A minibinder against an ABC transporter ATP-binding protein

The target is the ATP-binding protein of an ABC transporter from Peptostreptococcaceae, or possibly one domain of it. The site spans helices and loops, with aromatic and aliphatic side chains lying beside a few charged ones.

Target sequence: MDKIIEIKNMSFKYDKDYILKDINLDVFRGDFVGIIGPNGTGKSTLLKLILGQLKPNSGSLNLFGSPAWSCKKTGRVGYVAQVGLSRGMDFPATVGEIVMLNMYKEVGLFKFPKKEHREAVKKALDTVGMLDYINKSFSDLSGGQQQRVIIAKAIVNQPEVLILDEPTSGIDHQSEEILYQLLDRLNQEYNITILMISHDLKKIKEHSNKLIELDTFEKEAN

Starting binder, 66 residues: HLSKEKQYVLRIVEIFAYQGAFEGKITEEEKDKALDYALKVVETKTVEEAKKALRELLKAIFGDFQ

In silico complex, binder last:
């Protein structure tokens, strides 16, 4: 049994009040982990800790067998951030150009892509069912199609772990269903370990094999 | 007037800047300022100096690229 993420008695606070307290979670290769709980319980903060962007105040958090904040992650982790100020924004890039952005560590930033990099982009887009759109403007896509392209970008380097922060936010129910089918395929056929924040309890429970429920703490914003 | 390589550098920065705004890492004003800076850099510096400056710009927006 290969443990990719190990969190033991982990707590975190930005200042005075704990956002996360006494968190325990074991994630094994091939898991589909759902992260649930009310808004403001630290779900996105937990993802930042796993990504190594934050360091816990106590306990341990290991990714690939090392502390997450010091772990070498290049190409091994895909991340799909929650969509911010995207609505109404005119994004003047093609689908292929967006996916290619995540190849820069392989290509060399500002270097021209080689055939192998272009083929990787095509393969990632094919995996998410968006290959035919490679030359289409990203802005012309539906929200659900845009989300699948963002997932293609996150998987283009063939990561071991895919981390998603509310990836169904802002897409319709039919597109959400298609997205979960894609995530199941990535998890079951491509053996990608998934961690996902979702507010849709029914769907996340149907698709995940492990849940972590974050409870409300007294979290005063100053 | 810009070389092909400088045009490519500028295009990459443009797409990253829009992605940063799309993801909420920067505001639309910050995106516009970043693009204005990138254009000035490619117009006034050598290709290699421009790449160095614009790599730091992108690092400031995205941190280390995970």
């Amino acid at each position: 049994m290969d443990k990719i993420i190990e969190i033991k008695n982990m707590s975190f606070k930005y200042d005075k009040d704990y956002i996360l307290k006494d968190i325990n979670l074991d994630v094994f290769r091939g898991d589909f982990v759902g992260i649930i709980g009310p808004n403001g319980t630290g779900k996105s903060t937990l993802l930042k800790l796993i990504l190594g962007q934050l360091k816990p105040n106590s306990g341990s958090l290991n990714l690939f067998g090392s502390p997450a904040w010091s772990c070498k992650k290049t190409g091994r982790v895909g991340y799909v951030a929650q969509v911010g100020l995207s609505r109404g924004m005119d994004f003047p890039a093609t689908v292929g150009e967006i996916v290619m952005l995540n190849m820069y560590k392989e290509v060399g930033l500002f270097k021209f892509p080689k055939k192998e990099h272009r083929e990787a982009v095509k393969k990632a887009l094919d995996t998410v069912g968006m290959l035919d759109y490679i030359n289409k403007s990203f802005s012309d896509l539906s929200g659900g199609q845009q989300q699948r392209v963002i997932i293609a970008k996150a998987i283009v380097n063939q990561p071991e772990v895919l981390i998603l922060d509310e990836p169904t936010s802002g897409i319709d129910h039919q597109s959400e269903e298609i997205l979960y089918q894609l995530l199941d395929r990535l998890n079951q056929e491509y053996n990608i370990t998934i961690l996902m924040i979702s507010h849709d309890l029914k769907k996340i429970k149907e698709h995940s094999n492990k849940l972590i429920e974050l409870d409300t703490f007294e979290k005063e914003a100053n | 007037h810009l070389s092909k390589e400088k045009q490519y550098v500028l295009r990459i920065v443009e797409i990253f800047a829009y992605q940063g705004a799309f993801e909420g890492k920067i505001t639309e004003e910050e995106k516009d300022k970043a693009l204005d800076y990138a254009l000035k850099v490619v117009e006034t510096k050598t290709v290699e100096e421009a790449k160095k400056a614009l790599r730091e710009l992108l690092k400031a927006i995205f941190g280390d690229f995970q």

Nothing here comes from an experiment: the structures and all effects on binding are computed predictions. Each step makes one or two swaps in the current lead, the best binder so far, and is compared with it. Residues numbered above 80 are the target's, and the others named are the binder's.

1. Swapping alanine 17 to isoleucine and glutamate 28 to lysine scores above the start, making this the current lead. Lys28 in helix 2 rests against the target's Met89, probably through its long hydrocarbon stem, where Glu28 had no steady contact. Position 17 in helix 1 has none before or after, and the binder's Leu54 loses touch with Phe110. The new contact may help, but neither swap can take the credit alone.

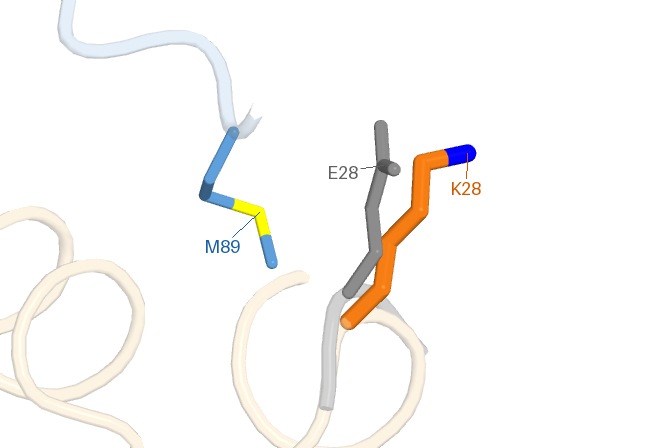
Glutamate 28 to lysine beside Met89, with the old side chain gray, the new one orange and target residues blue. The close-ups each come from a single predicted structure, whose polar contacts are dashed; the text goes by what most predictions agree on, which may be fewer bonds.

2. Alanine 21 to serine ranks far lower. Ala21 in helix 1 sits against the target's Met89, whereas the serine variant cannot be placed reliably on the target. A hydroxyl is presumably costly to bury in this nonpolar spot.

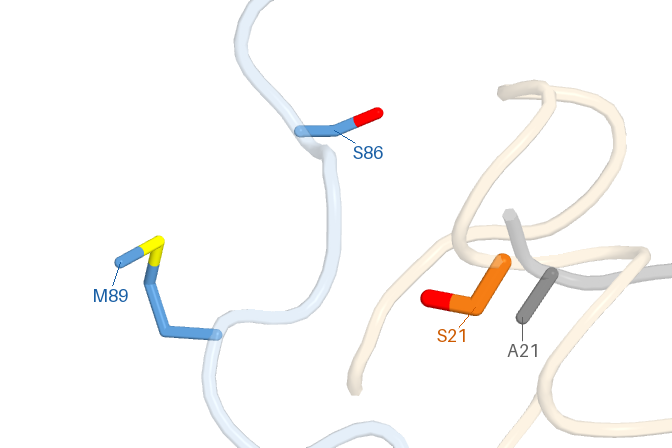
Alanine 21 to serine, with the target's Ser86 and Met89.

3. Phenylalanine 16 to histidine plus glutamine 19 to asparagine scores about level, so the lead stays. In helix 1, His16 keeps the target's Leu101 and Tyr104 but loses Leu109. The shorter Asn19 keeps Phe91 and Leu101 without the hydrogen bond to Lys153, and the binder's Ile15 also leaves Phe91. A ring and an amide seem to preserve enough of the fit.

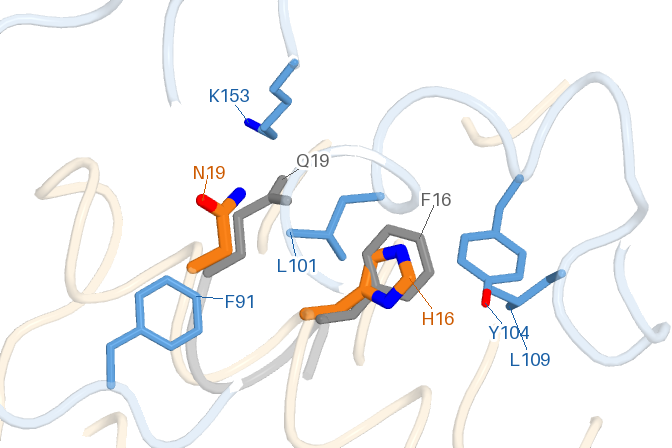
Phenylalanine 16 to histidine and glutamine 19 to asparagine, with the target's Phe91, Leu101, Tyr104, Leu109 and Lys153.

4. Valine 13 to alanine ranks higher and is carried forward. Either side chain touches the target's Phe110 from helix 1, but with alanine the binder's Leu54 regains that ring. The smaller residue may let Phe110 settle between helices 1 and 3.

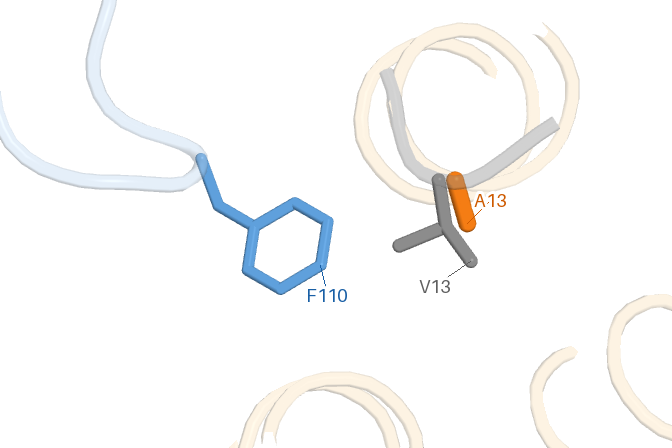
Valine 13 to alanine, with the target's Phe110.

5. With isoleucine 15 to leucine, the design scores above the current lead and replaces it. Ile15 in helix 1 touches the target's Phe91, Ala93, Glu97 and Leu101, while Leu15 keeps only Glu97 and Leu101. The contacts don't explain the gain, though leucine's greater preference for helices might.

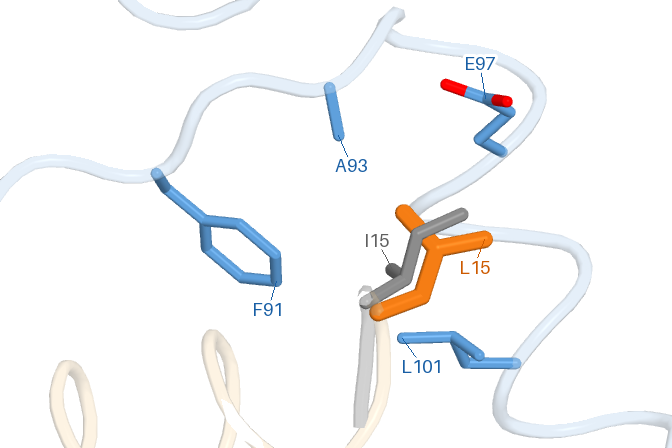
Isoleucine 15 to leucine, with the target's Phe91, Ala93, Glu97 and Leu101.

6. Phenylalanine 16 to leucine together with arginine 55 to glutamate ranks lower. Leu16 keeps the target's Leu101 but lacks the ring's reach to Tyr104 and Leu109. Glu55 in helix 3 still meets Leu109, as arginine did. Lost packing is a plausible cause, but so is the reversed charge.

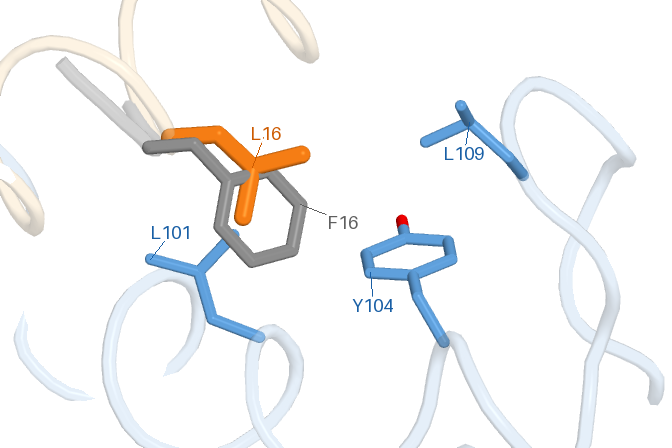
Phenylalanine 16 to leucine, with the target's Leu101, Tyr104 and Leu109.

7. Changing isoleucine 12 to phenylalanine scores below the lead. This helix 1 position keeps the target's Phe110 and trades Tyr104 for Leu109. The binder's Phe65 picks up Tyr104, but Tyr8 loses its hydrogen bond there, and Phe16 and Leu58 both leave Leu109. The larger ring appears to crowd its neighbors.

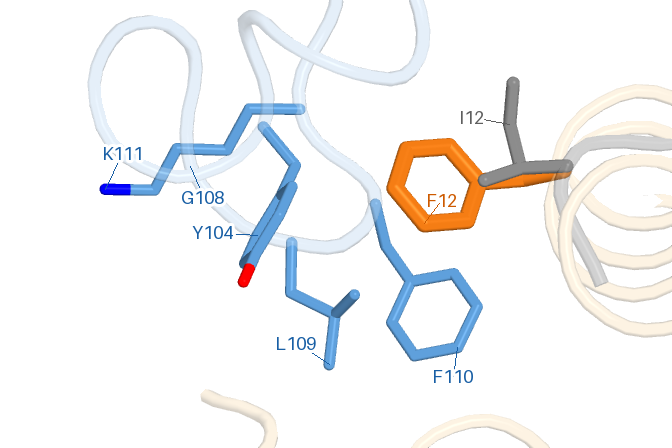
Isoleucine 12 to phenylalanine, with the target's Tyr104 and Gly108 through Lys111.

8. Glutamine 19 to valine ranks lower. Val19 still touches the target's Phe91 and Leu101 but cannot hydrogen bond to Lys153, while the binder's Phe22 gains Met89. That bond also disappears in step 3 at no net cost, so valine's lack of polarity or its branched shape may matter more than the bond itself.

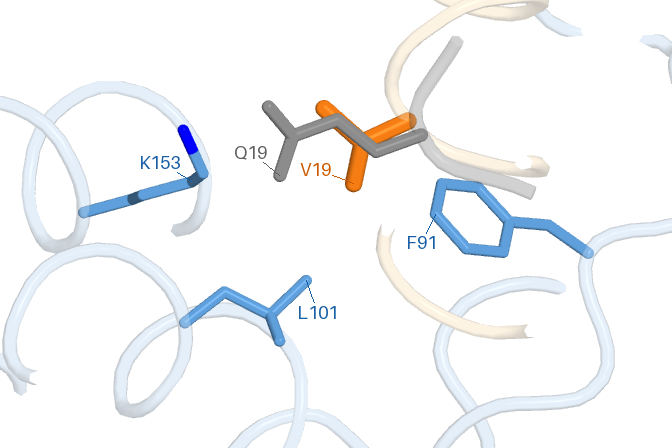
Glutamine 19 to valine, with the target's Phe91, Leu101 and Lys153.

9. Tyrosine 8 to valine and phenylalanine 22 to asparagine together score far below the lead. Tyr8 hydrogen bonds to the target's Tyr104 and the Lys111 backbone and lies along Phe110 through Phe112, whereas Val8 keeps only Phe112. Phe22 nestles among Val83, Phe91, Phe138 and Ile150, whereas Asn22 merely grazes Met89. The binder's Glu5 gains Phe112, and Gln19 loses Phe91. Both ends of helix 1 lose packing, so the blame cannot be divided.

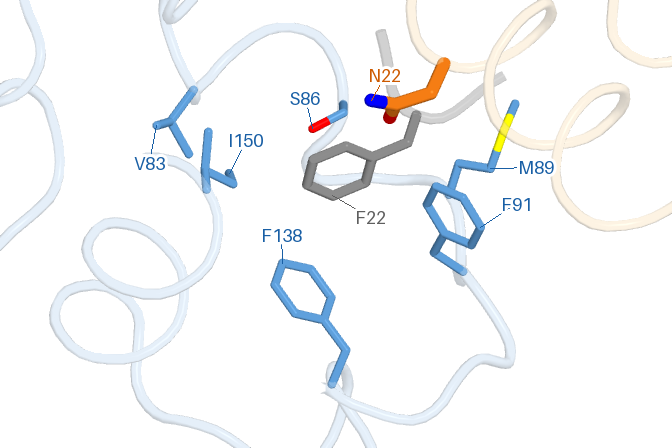
Phenylalanine 22 to asparagine, with the target's Val83, Ser86, Met89, Phe91, Phe138 and Ile150.

10. Trimming isoleucine 12 to alanine ranks lower. Ala12 retains the target's Phe110 but falls short of Tyr104. Taken with step 7, this suggests a space suited to a medium-sized aliphatic side chain.

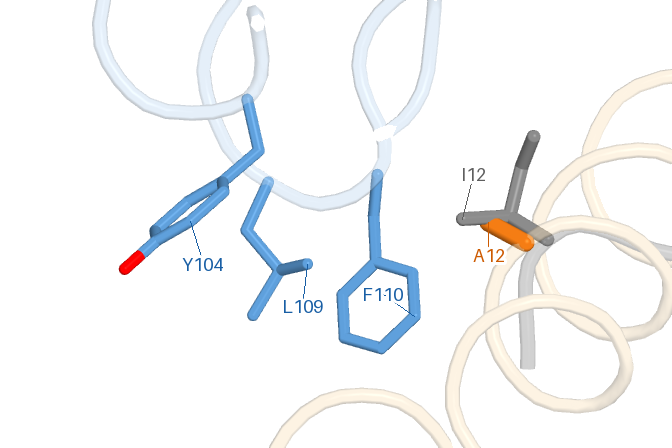
Isoleucine 12 to alanine, with the target's Tyr104, Leu109 and Phe110.

11. Glycine 24 to leucine with arginine 55 to glutamine ranks far lower. In the lead, Gly24 sits in a loop with no steady target contact and Arg55 leans on the target's Leu109. The variant has no dependable binding arrangement. The loop may need a backbone shape that glycine adopts easily, though that swap is not tested alone.

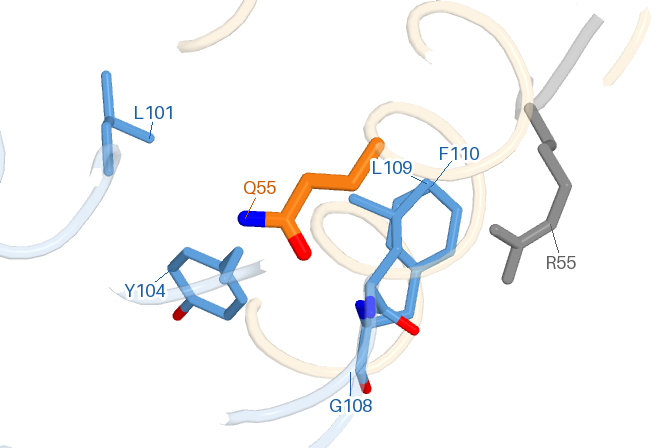
Arginine 55 to glutamine, with the variant laid onto the earlier design's pose beside the target's Leu101, Tyr104 and Gly108 through Phe110.

12. Leucine 15 to glutamate scores far below the lead. Leu15 lies against the target's Glu97 and Leu101, while the position of the Glu15 variant on the target is uncertain. Burying a carboxylate beside another acid and a hydrophobic side chain is the likely problem.

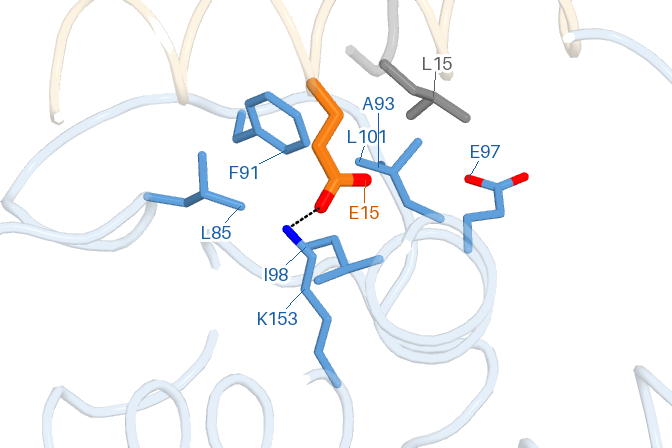
Leucine 15 to glutamate, with target residues including Phe91, Ala93, Glu97, Leu101 and Lys153.

13. After swapping phenylalanine 22 to isoleucine, the design ranks lower. Ile22 keeps the target's Phe91 but loses Val83, Phe138, Ile150 and the backbone hydrogen bond to Ser86. The binder's Gln19 also slips off Phe91. Being hydrophobic is apparently not enough without the ring's length and shape.

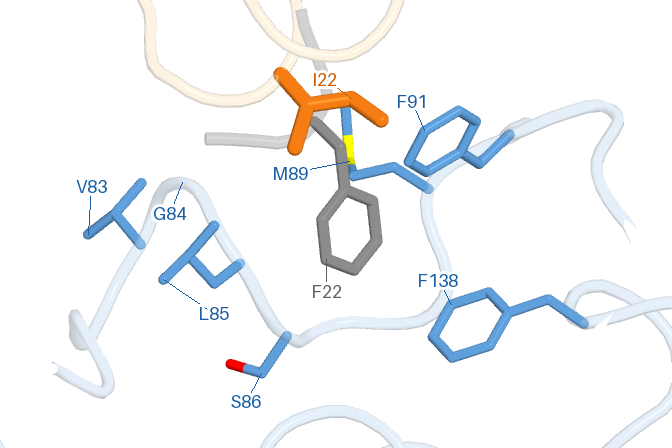
Phenylalanine 22 to isoleucine, with the target's Val83 through Ser86, Met89, Phe91 and Phe138.

14. Phenylalanine 16 to leucine plus leucine 54 to lysine scores far below the lead. Leu16 again keeps only the target's Leu101, and Lys54 in helix 3 just brushes Phe110, where leucine packed against it. The binder's Leu58 loses Leu109, while Tyr8 gains Pro113. The drop exceeds that of step 6, which shares Leu16, suggesting that a charge at 54 is poorly tolerated.

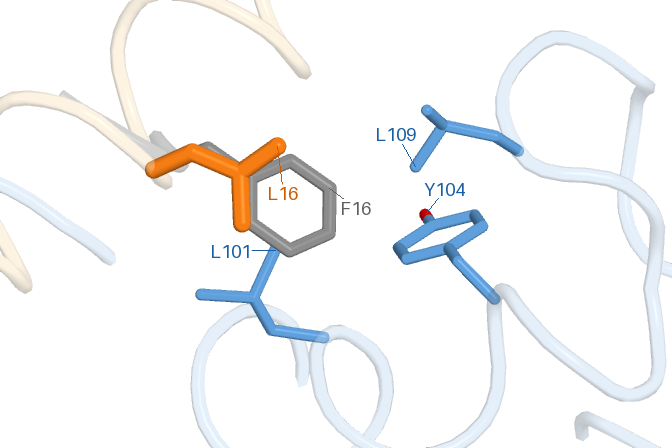
Phenylalanine 16 to leucine, beside the target's Leu101, Tyr104 and Leu109.

15. Phenylalanine 22 to alanine ranks lower. Ala22 touches only the target's Leu85, giving up all of the ring's partners. As in step 13, the likely cost is an underfilled hydrophobic pocket.

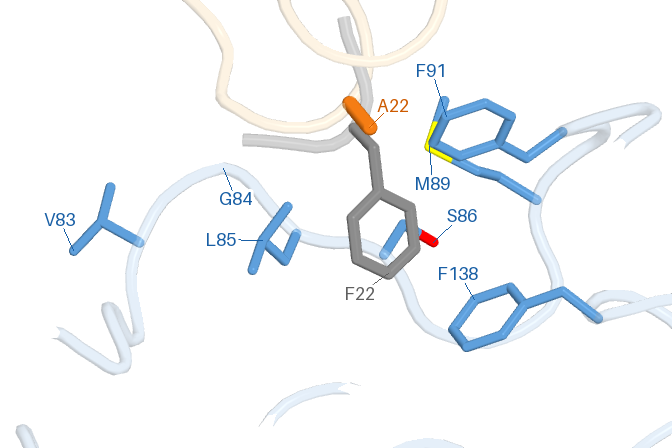
Phenylalanine 22 to alanine, with the target's Val83 through Ser86, Met89, Phe91 and Phe138.

16. Switching arginine 11 to glutamate scores below the lead. From helix 1, Arg11 forms a salt bridge with the target's Glu97 and a hydrogen bond to the Pro92 backbone. Glu11 makes no lasting contact, as expected of a shorter side chain that shares Glu97's charge.

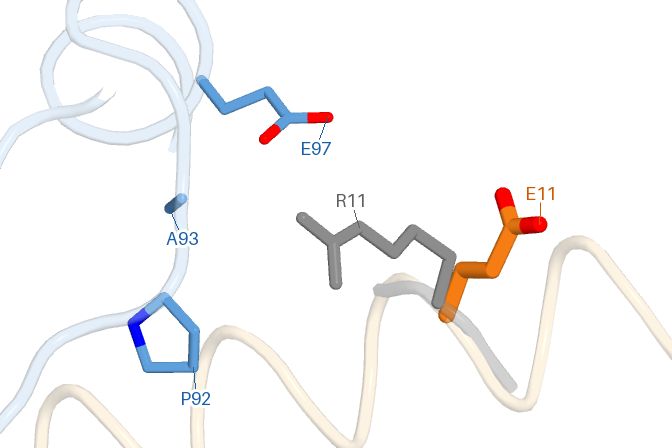
Arginine 11 to glutamate, with the target's Pro92, Ala93 and Glu97.

17. Tyrosine 18 to valine with lysine 51 to leucine ranks far lower. Val18 in helix 1 still meets the target's Phe91 and Pro92, and Leu51 in helix 3 still meets Phe110. The binder's Arg55 shifts from Leu109 to Phe110, which Ala13 also contacts. These changes don't account for so large a drop, and either swap could be responsible.

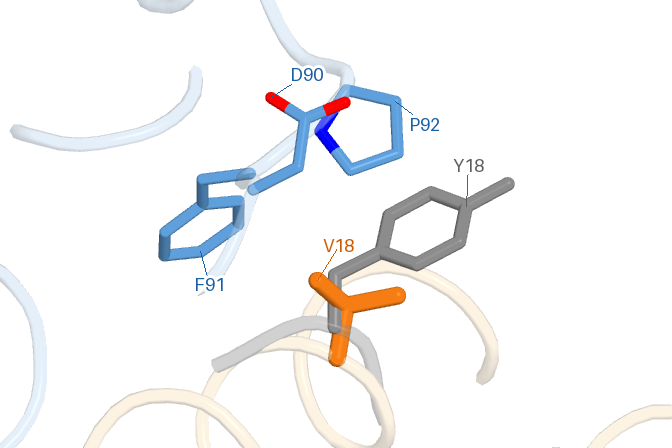
Tyrosine 18 to valine, with the target's Asp90, Phe91 and Pro92.

The best design overall is the lead from step 5, carrying Ala13, Leu15, Ile17 and Lys28. It ranks far higher than the start, and its interface is predicted with confidence.

Final binder: HLSKEKQYVLRIAELFIYQGAFEGKITKEEKDKALDYALKVVETKTVEEAKKALRELLKAIFGDFQ

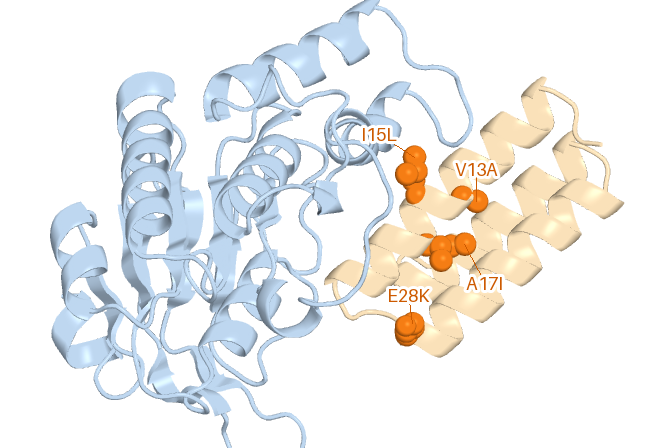
The final complex, with the target pale blue, the binder pale orange and side chains that differ from the start as orange spheres.

The predictions favor a binder whose helix 1 carries most of the interface on a largely hydrophobic face. They prefer phenylalanine at 22 for the target's Val83, Phe91, Phe138 and Ile150 pocket, alanine at 21 against Met89, leucine at 15 against Leu101, and a medium-sized Ile12 and small Ala13 near Phe110. Among polar residues, they favor Arg11 opposite Glu97 and an amide at 19. Paired swaps give less direct support for rings at 8, 16 and 18, Gly24 in the loop, Ile17 with Lys28, and Lys51 and Leu54 on the target's Phe110.

The predictions disfavor acids at binder positions 11 and 15, serine at 21, valine at 19, a smaller side chain at 22, and a much larger or smaller one at 12. A charge at 54 probably belongs with these too.